# Designing a nanobody against a *Bacillus* DUF1934 domain-containing protein

The target is a DUF1934 domain-containing protein from *Bacillus*, and the binder is a nanobody. Residues in both are numbered sequentially along the chain.

Target sequence: MMKNGVPVQIHVHNVIQQGDDQNVIEFWTTGYYSTKDGATYIQYEEEHDFGHVKSLLKWTENELYIMRSGAVKMRQRFIEQQQTISNYETQYGTFRLATLTKSLGISTNQTDNRGTLKVHYDLNIGEEKHVHTLTIEYKEEQS

Starting nanobody: QVQLQESGGGLVQAGGSLRLSCAASGNSNFRLYAGWYRQAPGKEREFVAAINIYSIKGYADSVKGRFTISRDNAKNTVYLQMNSLKPEDTAVYYCASGRRRYWGQGTQVTVSS

Modelled complex:
Amino acid sequence: MMKNGVPVQIHVHNVIQQGDDQNVIEFWTTGYYSTKDGATYIQYEEEHDFGHVKSLLKWTENELYIMRSGAVKMRQRFIEQQQTISNYETQYGTFRLATLTKSLGISTNQTDNRGTLKVHYDLNIGEEKHVHTLTIEYKEEQS
Amino acid sequence: QVQLQESGGGLVQAGGSLRLSCAASGNSNFRLYAGWYRQAPGKEREFVAAINIYSIKGYADSVKGRFTISRDNAKNTVYLQMNSLKPEDTAVYYCASGRRRYWGQGTQVTVSS
């Protein structure tokens, strides 16, 4: 399970624009933070489209992965100024996503086990384009 | 604040059709996720159909091929077209939005044999 790591409080804020329409996903949760072989990991659980998922974020200095499993399976890769392709798998079908990362900002403090990830990206699925501004903040839980 | 209002329920003979509507007001995240659930007497609320921000549609196996979900973003309205209705479809139908954070009051659908 998600018991290997430091307990953290997590704040997820995602502004999604589709034409003139805006949707905001925002929630607070807890999860686990760890580091291994030069990469940093955060794990947490969330309610998503069609059901419950486990989310795993993995990053290095210049690259972020967001991976989900459960009701949705996906592995989305963010590299500044590059387009990447991923699959969005559900029990109702698998859909190709094209992600264009406009900016990727990572500000961490390993002494305090806290940080902020900011990702601004375009997401294309079929003929629809969505603009995401995603901010994820984490901070070690106090014991 | 977010309000969801279902309409279109009623009494119909088996084999008939109904169209449910759910209108959303306020900051509902309706375009993020909108779905239909139902609850028959003595049973738990069950998933019927949903549509997400990518317009990916999902259906319960029991309604696949008979029910169609659709959405009119300009009207903040989601629809459930129910064809070939069966007595087993009798339930209160609920609209949900915001990945199931917001719920309507429900509309009764009764299918007579």

Every structure and every binding outcome described here was computed by a model; none was measured in a laboratory.

## R99Y

Position 99 lies in CDR3, and this swap replaced a charged arginine with an aromatic tyrosine. The mutant was predicted to stabilize the complex, so Y99 was carried forward. R99 had formed a salt bridge with target D49 and a hydrogen bond to H48. Y99 gave up both and lay against F50 and G51 instead, while the neighbouring R100 lost its salt bridge with target E47. A likely reason is that an aromatic ring suits F50 better than a charged chain does, enough to outweigh the lost charge pairs.

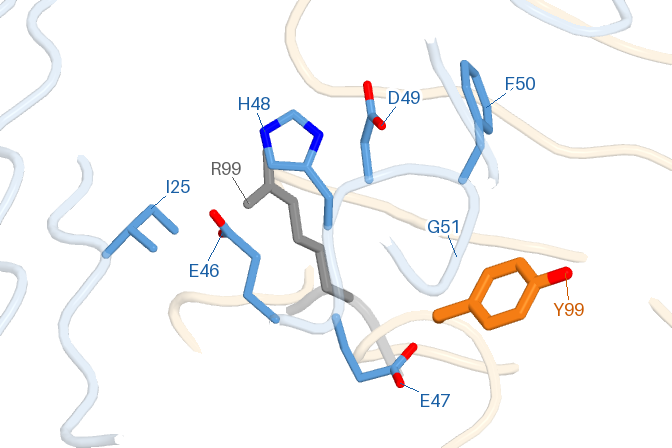
R99Y in close-up, with the old side chain in gray, the new one in orange and target residues in blue, including E47, H48, D49, F50 and G51. The close-ups each come from a single predicted structure, whose polar contacts are dashed; the text goes by what most predictions agree on, which may be fewer bonds.

## G58F

Next came a swap at the end of CDR2, from glycine, which has no side chain, to bulky phenylalanine. The modelled interface neither improved nor deteriorated noticeably, and the running best stayed as it was. G58 had made only slight contact with target Y92, whereas F58 reached F50, Y92 and F95. The binder also shifted, costing F47 its contact with Y92 and N52 its contact with F50. The new aromatic contacts were probably offset by those losses.

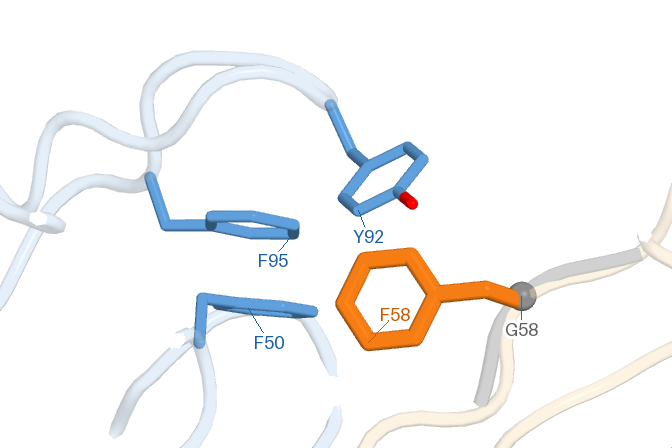
G58F, with the old binder laid onto the new pose, near target residues F50, Y92 and F95.

## R31N

In CDR1, this swap exchanged a long, positively charged arginine for a short, neutral asparagine. It was expected neither to help nor to hurt, so R31 stayed. In the running best, R31 rested against target N23. N31 formed a hydrogen bond to D21 instead. One polar contact took the place of another, which may be why the prediction hardly moved.

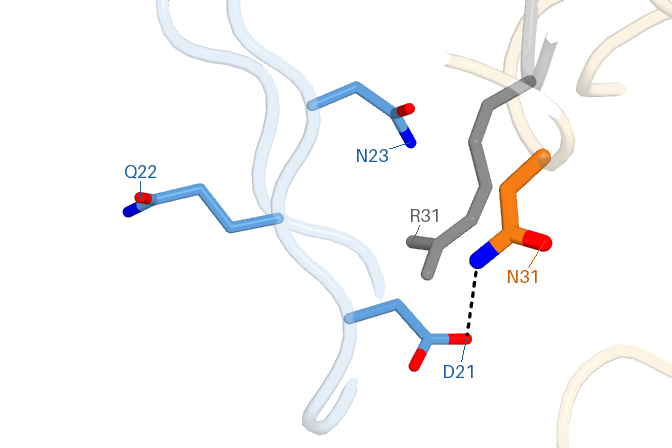
R31N beside target residues D21, Q22 and N23.

## Y59L

Position 59 sits at the edge of CDR2, where the swap turned tyrosine into the smaller, non-aromatic leucine. Predicted binding was essentially unchanged, and the running best kept Y59. The tyrosine had only grazed target Y92, and L59 made no lasting contact with the target. Nearby, I56 picked up I125. With so little contact at stake, a neutral result is unsurprising.

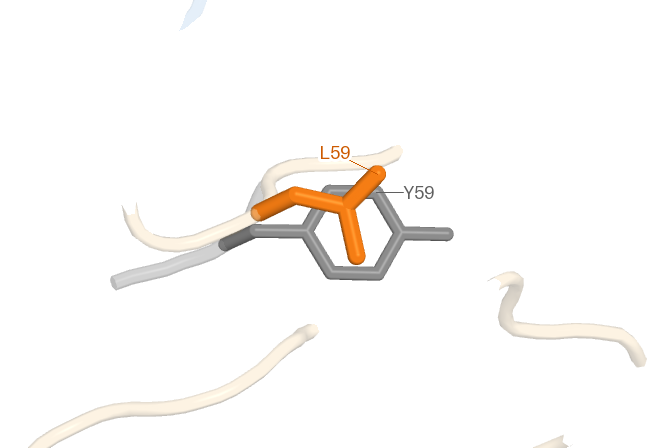
Y59L, with no target residue close enough to be drawn.

## I56A

This CDR2 swap cut isoleucine back to alanine, which is also hydrophobic but much smaller. The modelled interface deteriorated badly, and I56 was kept. I56 had been in contact with target F50, Y88 and F95; A56 kept only F95. S55 also lost its hydrogen bond to E128, and a new one from N52 to Y88 did not make up the difference. The short side chain probably leaves too much of this hydrophobic patch uncovered.

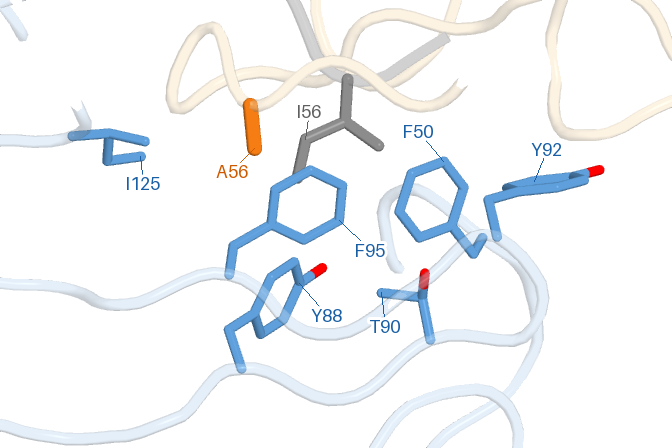
I56A near target residues F50, Y88, T90, Y92, F95 and I125.

## N52R

Also in CDR2, this swap replaced a compact, neutral asparagine with a long, positively charged arginine. It was predicted to destabilize the complex severely, so N52 remained. N52 had formed a hydrogen bond to target D49 and lain against both D49 and F50. The model could not place the mutant reliably, so there are no new contacts to compare. Nearby D49 might seem to invite a positive charge, but the extra bulk may not fit.

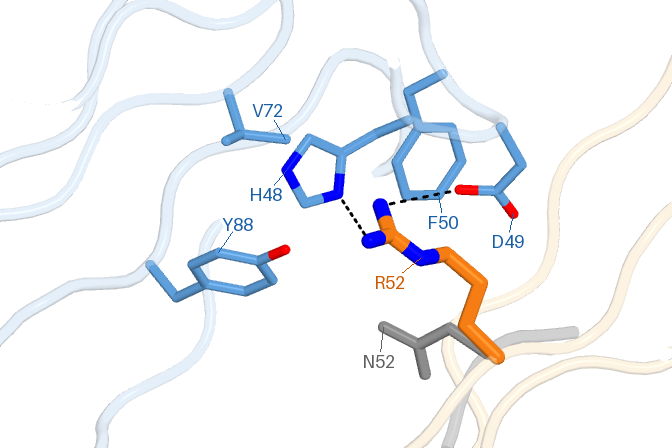
N52R around target residues H48, D49, F50, V72 and Y88.

## Y54R

At position 54 in CDR2, an aromatic tyrosine gave way to a charged arginine. The mutant was expected to hurt binding a great deal, and the running best kept its tyrosine. Y54 had touched target Y88, L123, I125 and H130. R54 held on to H130 and gained a salt bridge with D49, but left the other three. S55 lost its hydrogen bond to E128 as well. The new charge pair evidently did not repay the lost hydrophobic and aromatic contact in the model.

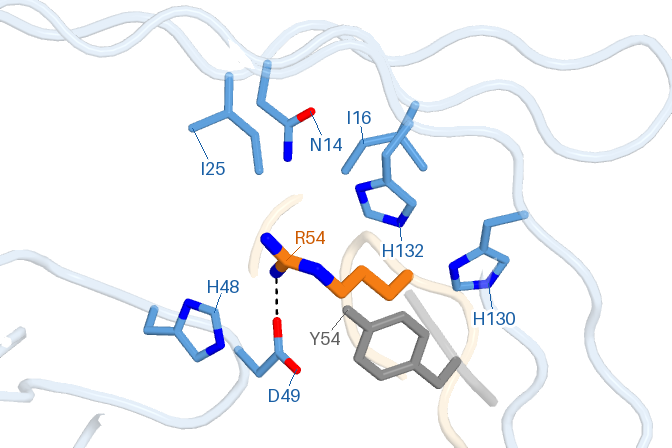
Y54R near target residues N14, I16, I25, H48, D49, H130 and H132.

## G58K

Back at position 58, this swap put a long, positively charged lysine where glycine had been. The modelled interface deteriorated sharply, and G58 stayed. K58 did make firmer contact with target Y92, but the binder shifted and F47 lost its own contact with that residue. S55 exchanged its hydrogen bond to E128 for one to Q18. A charged chain is probably a poor match for the aromatic surroundings that F58 had tolerated.

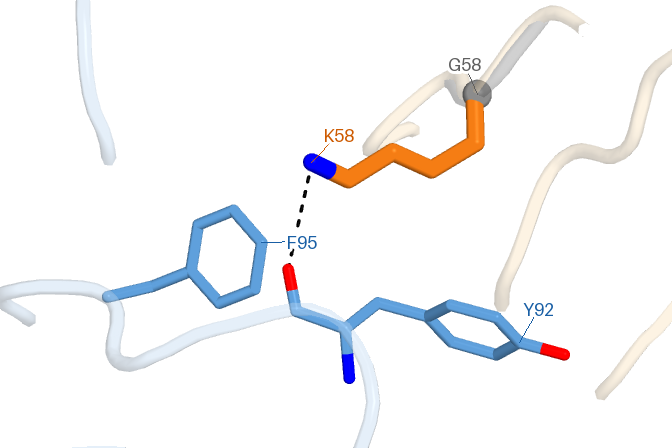
G58K, with the old binder laid onto the new pose, near target residues Y92 and F95.

## S28V

In CDR1, this swap traded a small polar serine for a hydrophobic valine. It was predicted neither to stabilize nor to destabilize the complex appreciably, so S28 remained. The serine side chain had formed a hydrogen bond to the backbone of target V24, and V28 made no lasting contact. Elsewhere, Y99 moved from F50 to E47 and H48, while A50 took up contact with F50. The hydrogen bond from S28 therefore seems dispensable.

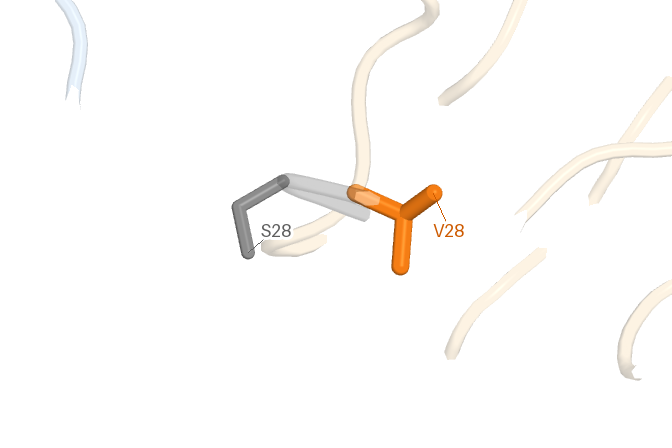
S28V, with the old binder laid onto the new pose and no target residue close enough to be drawn.

## I53K

Position 53, in the middle of CDR2, went from hydrophobic isoleucine to positively charged lysine. The swap was expected to hurt badly, and I53 was retained. I53 had been in contact with target I16. K53 left it for I25 and a hydrogen bond to H48, while Y54 lost H130. Lysine's charge is probably costly beside hydrophobic residues such as I16 and I25.

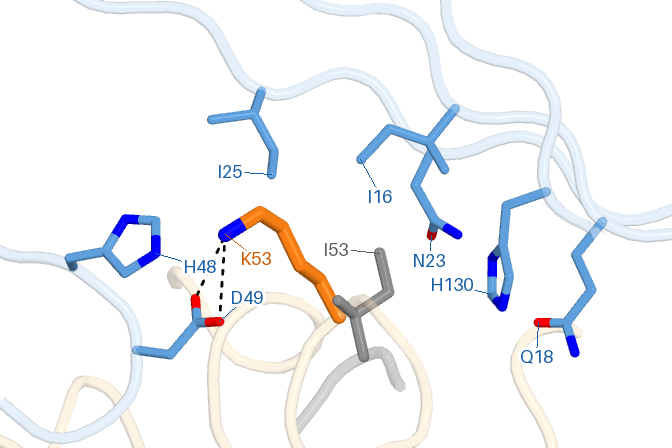
I53K near target residues I16, Q18, N23, I25, H48, D49 and H130.

## G58D

Here position 58 received aspartate, short and negatively charged. The mutant was predicted to destabilize the complex strongly, leaving G58 in the running best. D58 had no lasting contact with the target, and the binder shifted. F47 lost target Y92 and N52 lost F50, as they had with F58, but D58 supplied no aromatic contacts in return. With lysine also faring badly here, charge of either sign looks unwelcome.

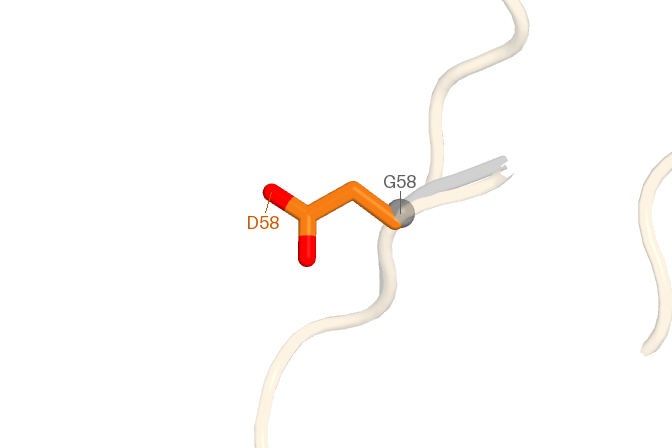
G58D, with the old binder laid onto the new pose and no target residue close enough to be drawn.

## I56L

This swap at position 56 was subtle: leucine has the same atoms as isoleucine, branched differently. Even so, the modelled interface deteriorated, though less than with alanine, and I56 stayed. L56 kept target Y88 and F95 and gained I125, but lost F50. Since size and hydrophobicity barely changed, the shape of the side chain may matter here.

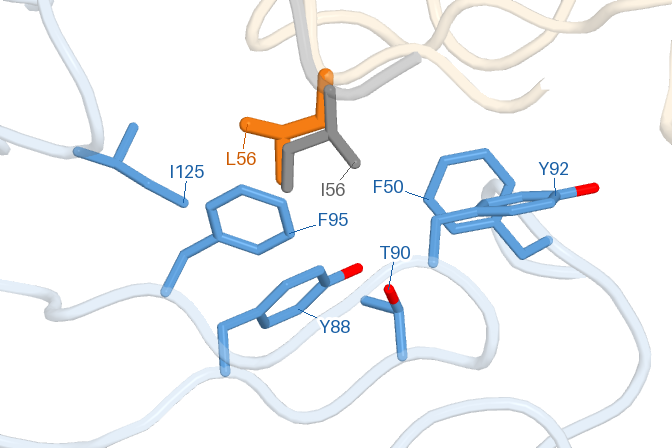
I56L near target residues F50, Y88, T90, Y92, F95 and I125.

## I53L

The same exchange, isoleucine for leucine, was made at position 53. The mutant was expected to help, and L53 joined Y99 in the running best. L53 kept target I16 and added I25. Around it, N29 gained contact with I25 and a hydrogen bond to the backbone of E26, and R31 reached I16, while S28 lost its bond to V24. Leucine probably suits this spot by covering more of the hydrophobic surface.

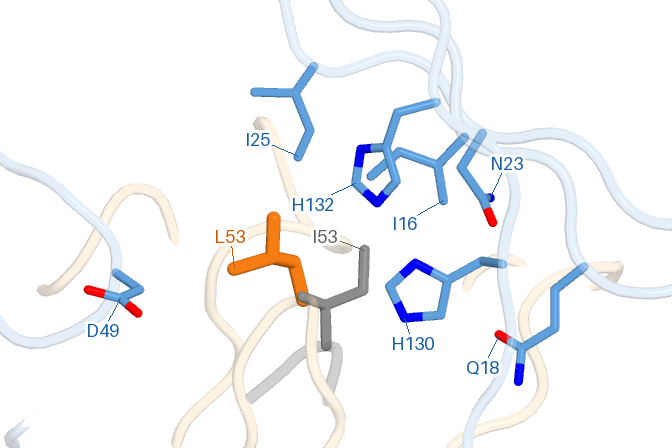
I53L near target residues I16, Q18, N23, I25, D49, H130 and H132.

## N52L

Position 52 now received leucine, which is hydrophobic and cannot form side-chain hydrogen bonds. The swap was predicted to destabilize the complex severely, and N52 held its place. The asparagine's hydrogen bond to target D49 and its contact with F50 were again at stake, and again the model found no dependable placement. Leucine and arginine differ in charge but are both bulkier than asparagine, so size may be the shared problem.

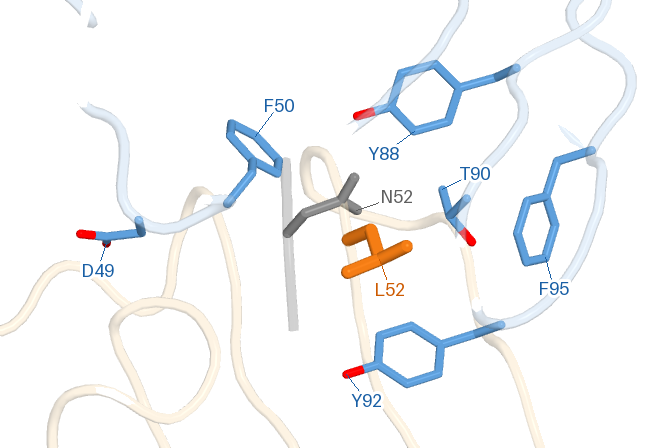
N52L near target residues D49, F50, Y88, T90, Y92 and F95.

## I56L, with L53 in place

The earlier leucine swap at position 56 was repeated in the new running best. Once more it was expected to hurt, and I56 was kept. I56 now touched target F50, Y88, F95 and I125; L56 kept only the last two. The binder shifted, and both N29 and R31 lost contacts gained alongside L53. Isoleucine's shape again appears to suit this patch better.

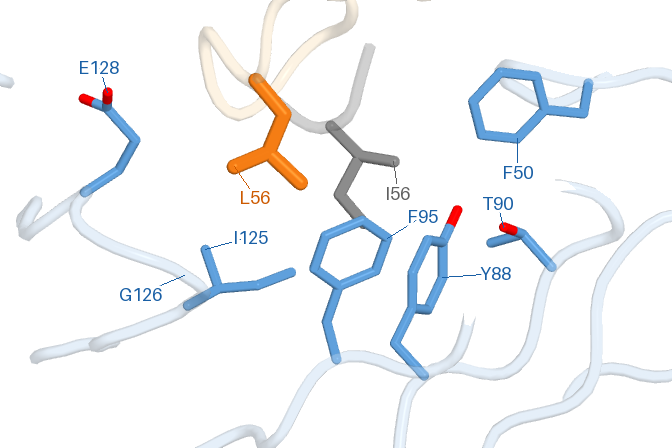
I56L in the L53 background, near target residues F50, Y88, T90, F95, I125, G126 and E128.

## S28A

Serine 28 in CDR1 was replaced by alanine, losing its hydroxyl group. The modelled interface deteriorated, so S28 stayed. Neither side chain had a lasting contact with the target, yet N29 lost its contacts with I25 and E26, and R31 lost I16. The contacts at position 28 itself do not explain the result.

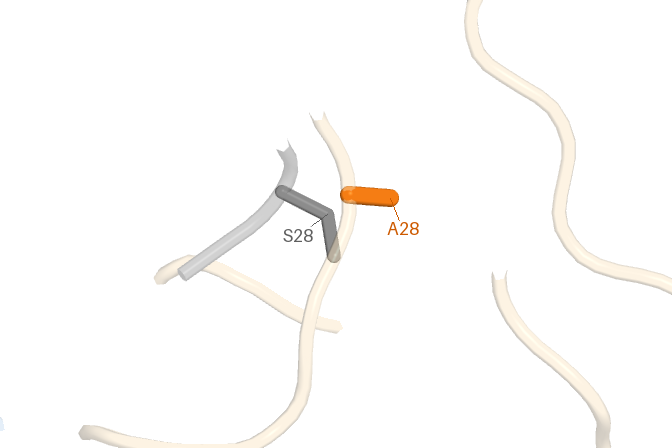
S28A, with the old binder laid onto the new pose and no target residue close enough to be drawn.

## N29W

In CDR1, this swap turned a small polar asparagine into a large aromatic tryptophan. It was predicted to destabilize the complex, and N29 was retained. W29 kept target I25 and added F27, but gave up the hydrogen bond to the backbone of E26. R31 gained a salt bridge with D21 while losing I16 and N23, and L53 lost I25. The bulky ring probably disturbs neighbours that were already well placed.

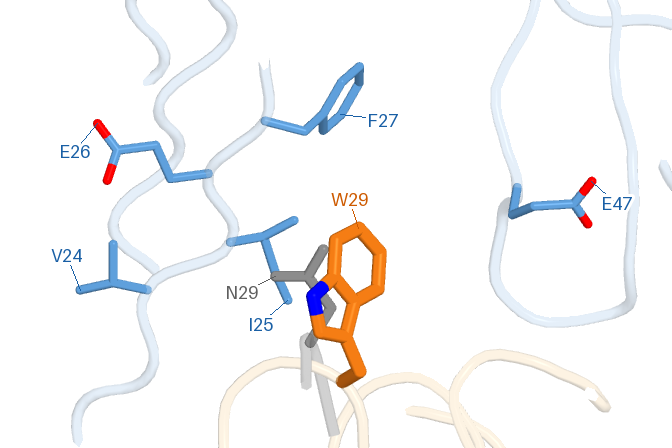
N29W near target residues V24, I25, E26, F27 and E47.

## The final design

The best design carries two swaps, R99Y and I53L. Each was predicted to help when it was made, and together they are expected to bind far better than the starting nanobody.

Final nanobody: QVQLQESGGGLVQAGGSLRLSCAASGNSNFRLYAGWYRQAPGKEREFVAAINLYSIKGYADSVKGRFTISRDNAKNTVYLQMNSLKPEDTAVYYCASGYRRYWGQGTQVTVSS

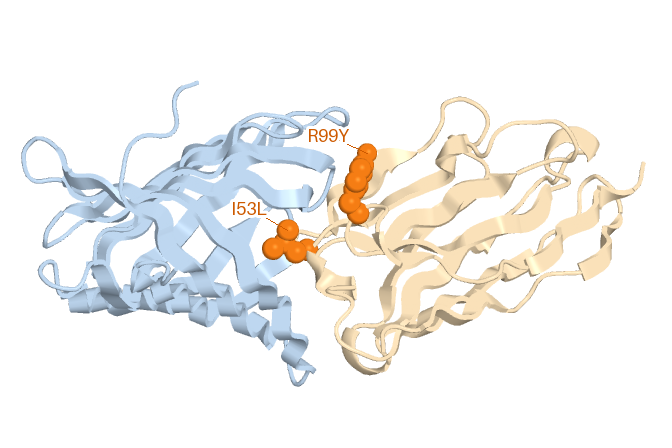
The whole final complex, with the target in pale blue, the binder in pale orange and the swapped side chains, Y99 and L53, as orange spheres.

## What this target wants from a binder

The predictions favor a CDR2 that covers the target's hydrophobic and aromatic surface. Position 56 needs isoleucine: alanine and leucine both lost contact with F50 and were predicted to be worse. Position 53 wants a hydrophobic side chain that reaches I16 and I25, with leucine favored over isoleucine and lysine strongly disfavored. Position 54 favors tyrosine against Y88, L123 and I125, and arginine's salt bridge was no substitute.

Between these hydrophobic contacts and CDR3, position 52 favors compact, polar asparagine beside D49 and F50; both larger replacements fared very badly. In CDR3, tyrosine at 99 was favored over arginine, although the target is acidic nearby.

Some positions are more forgiving. Position 58 tolerated phenylalanine but neither charge, position 59 accepted leucine, and position 31 accepted asparagine, though that was tried before L53 brought R31 into wider contact. In CDR1, N29 is best left small and polar. Position 28 is less clear: valine was neutral before L53 and alanine worse after it, so the background may matter as much as the side chain.

Above all, the predictions warn against adding charge to the hydrophobic center of this interface, even when an oppositely charged partner is within reach.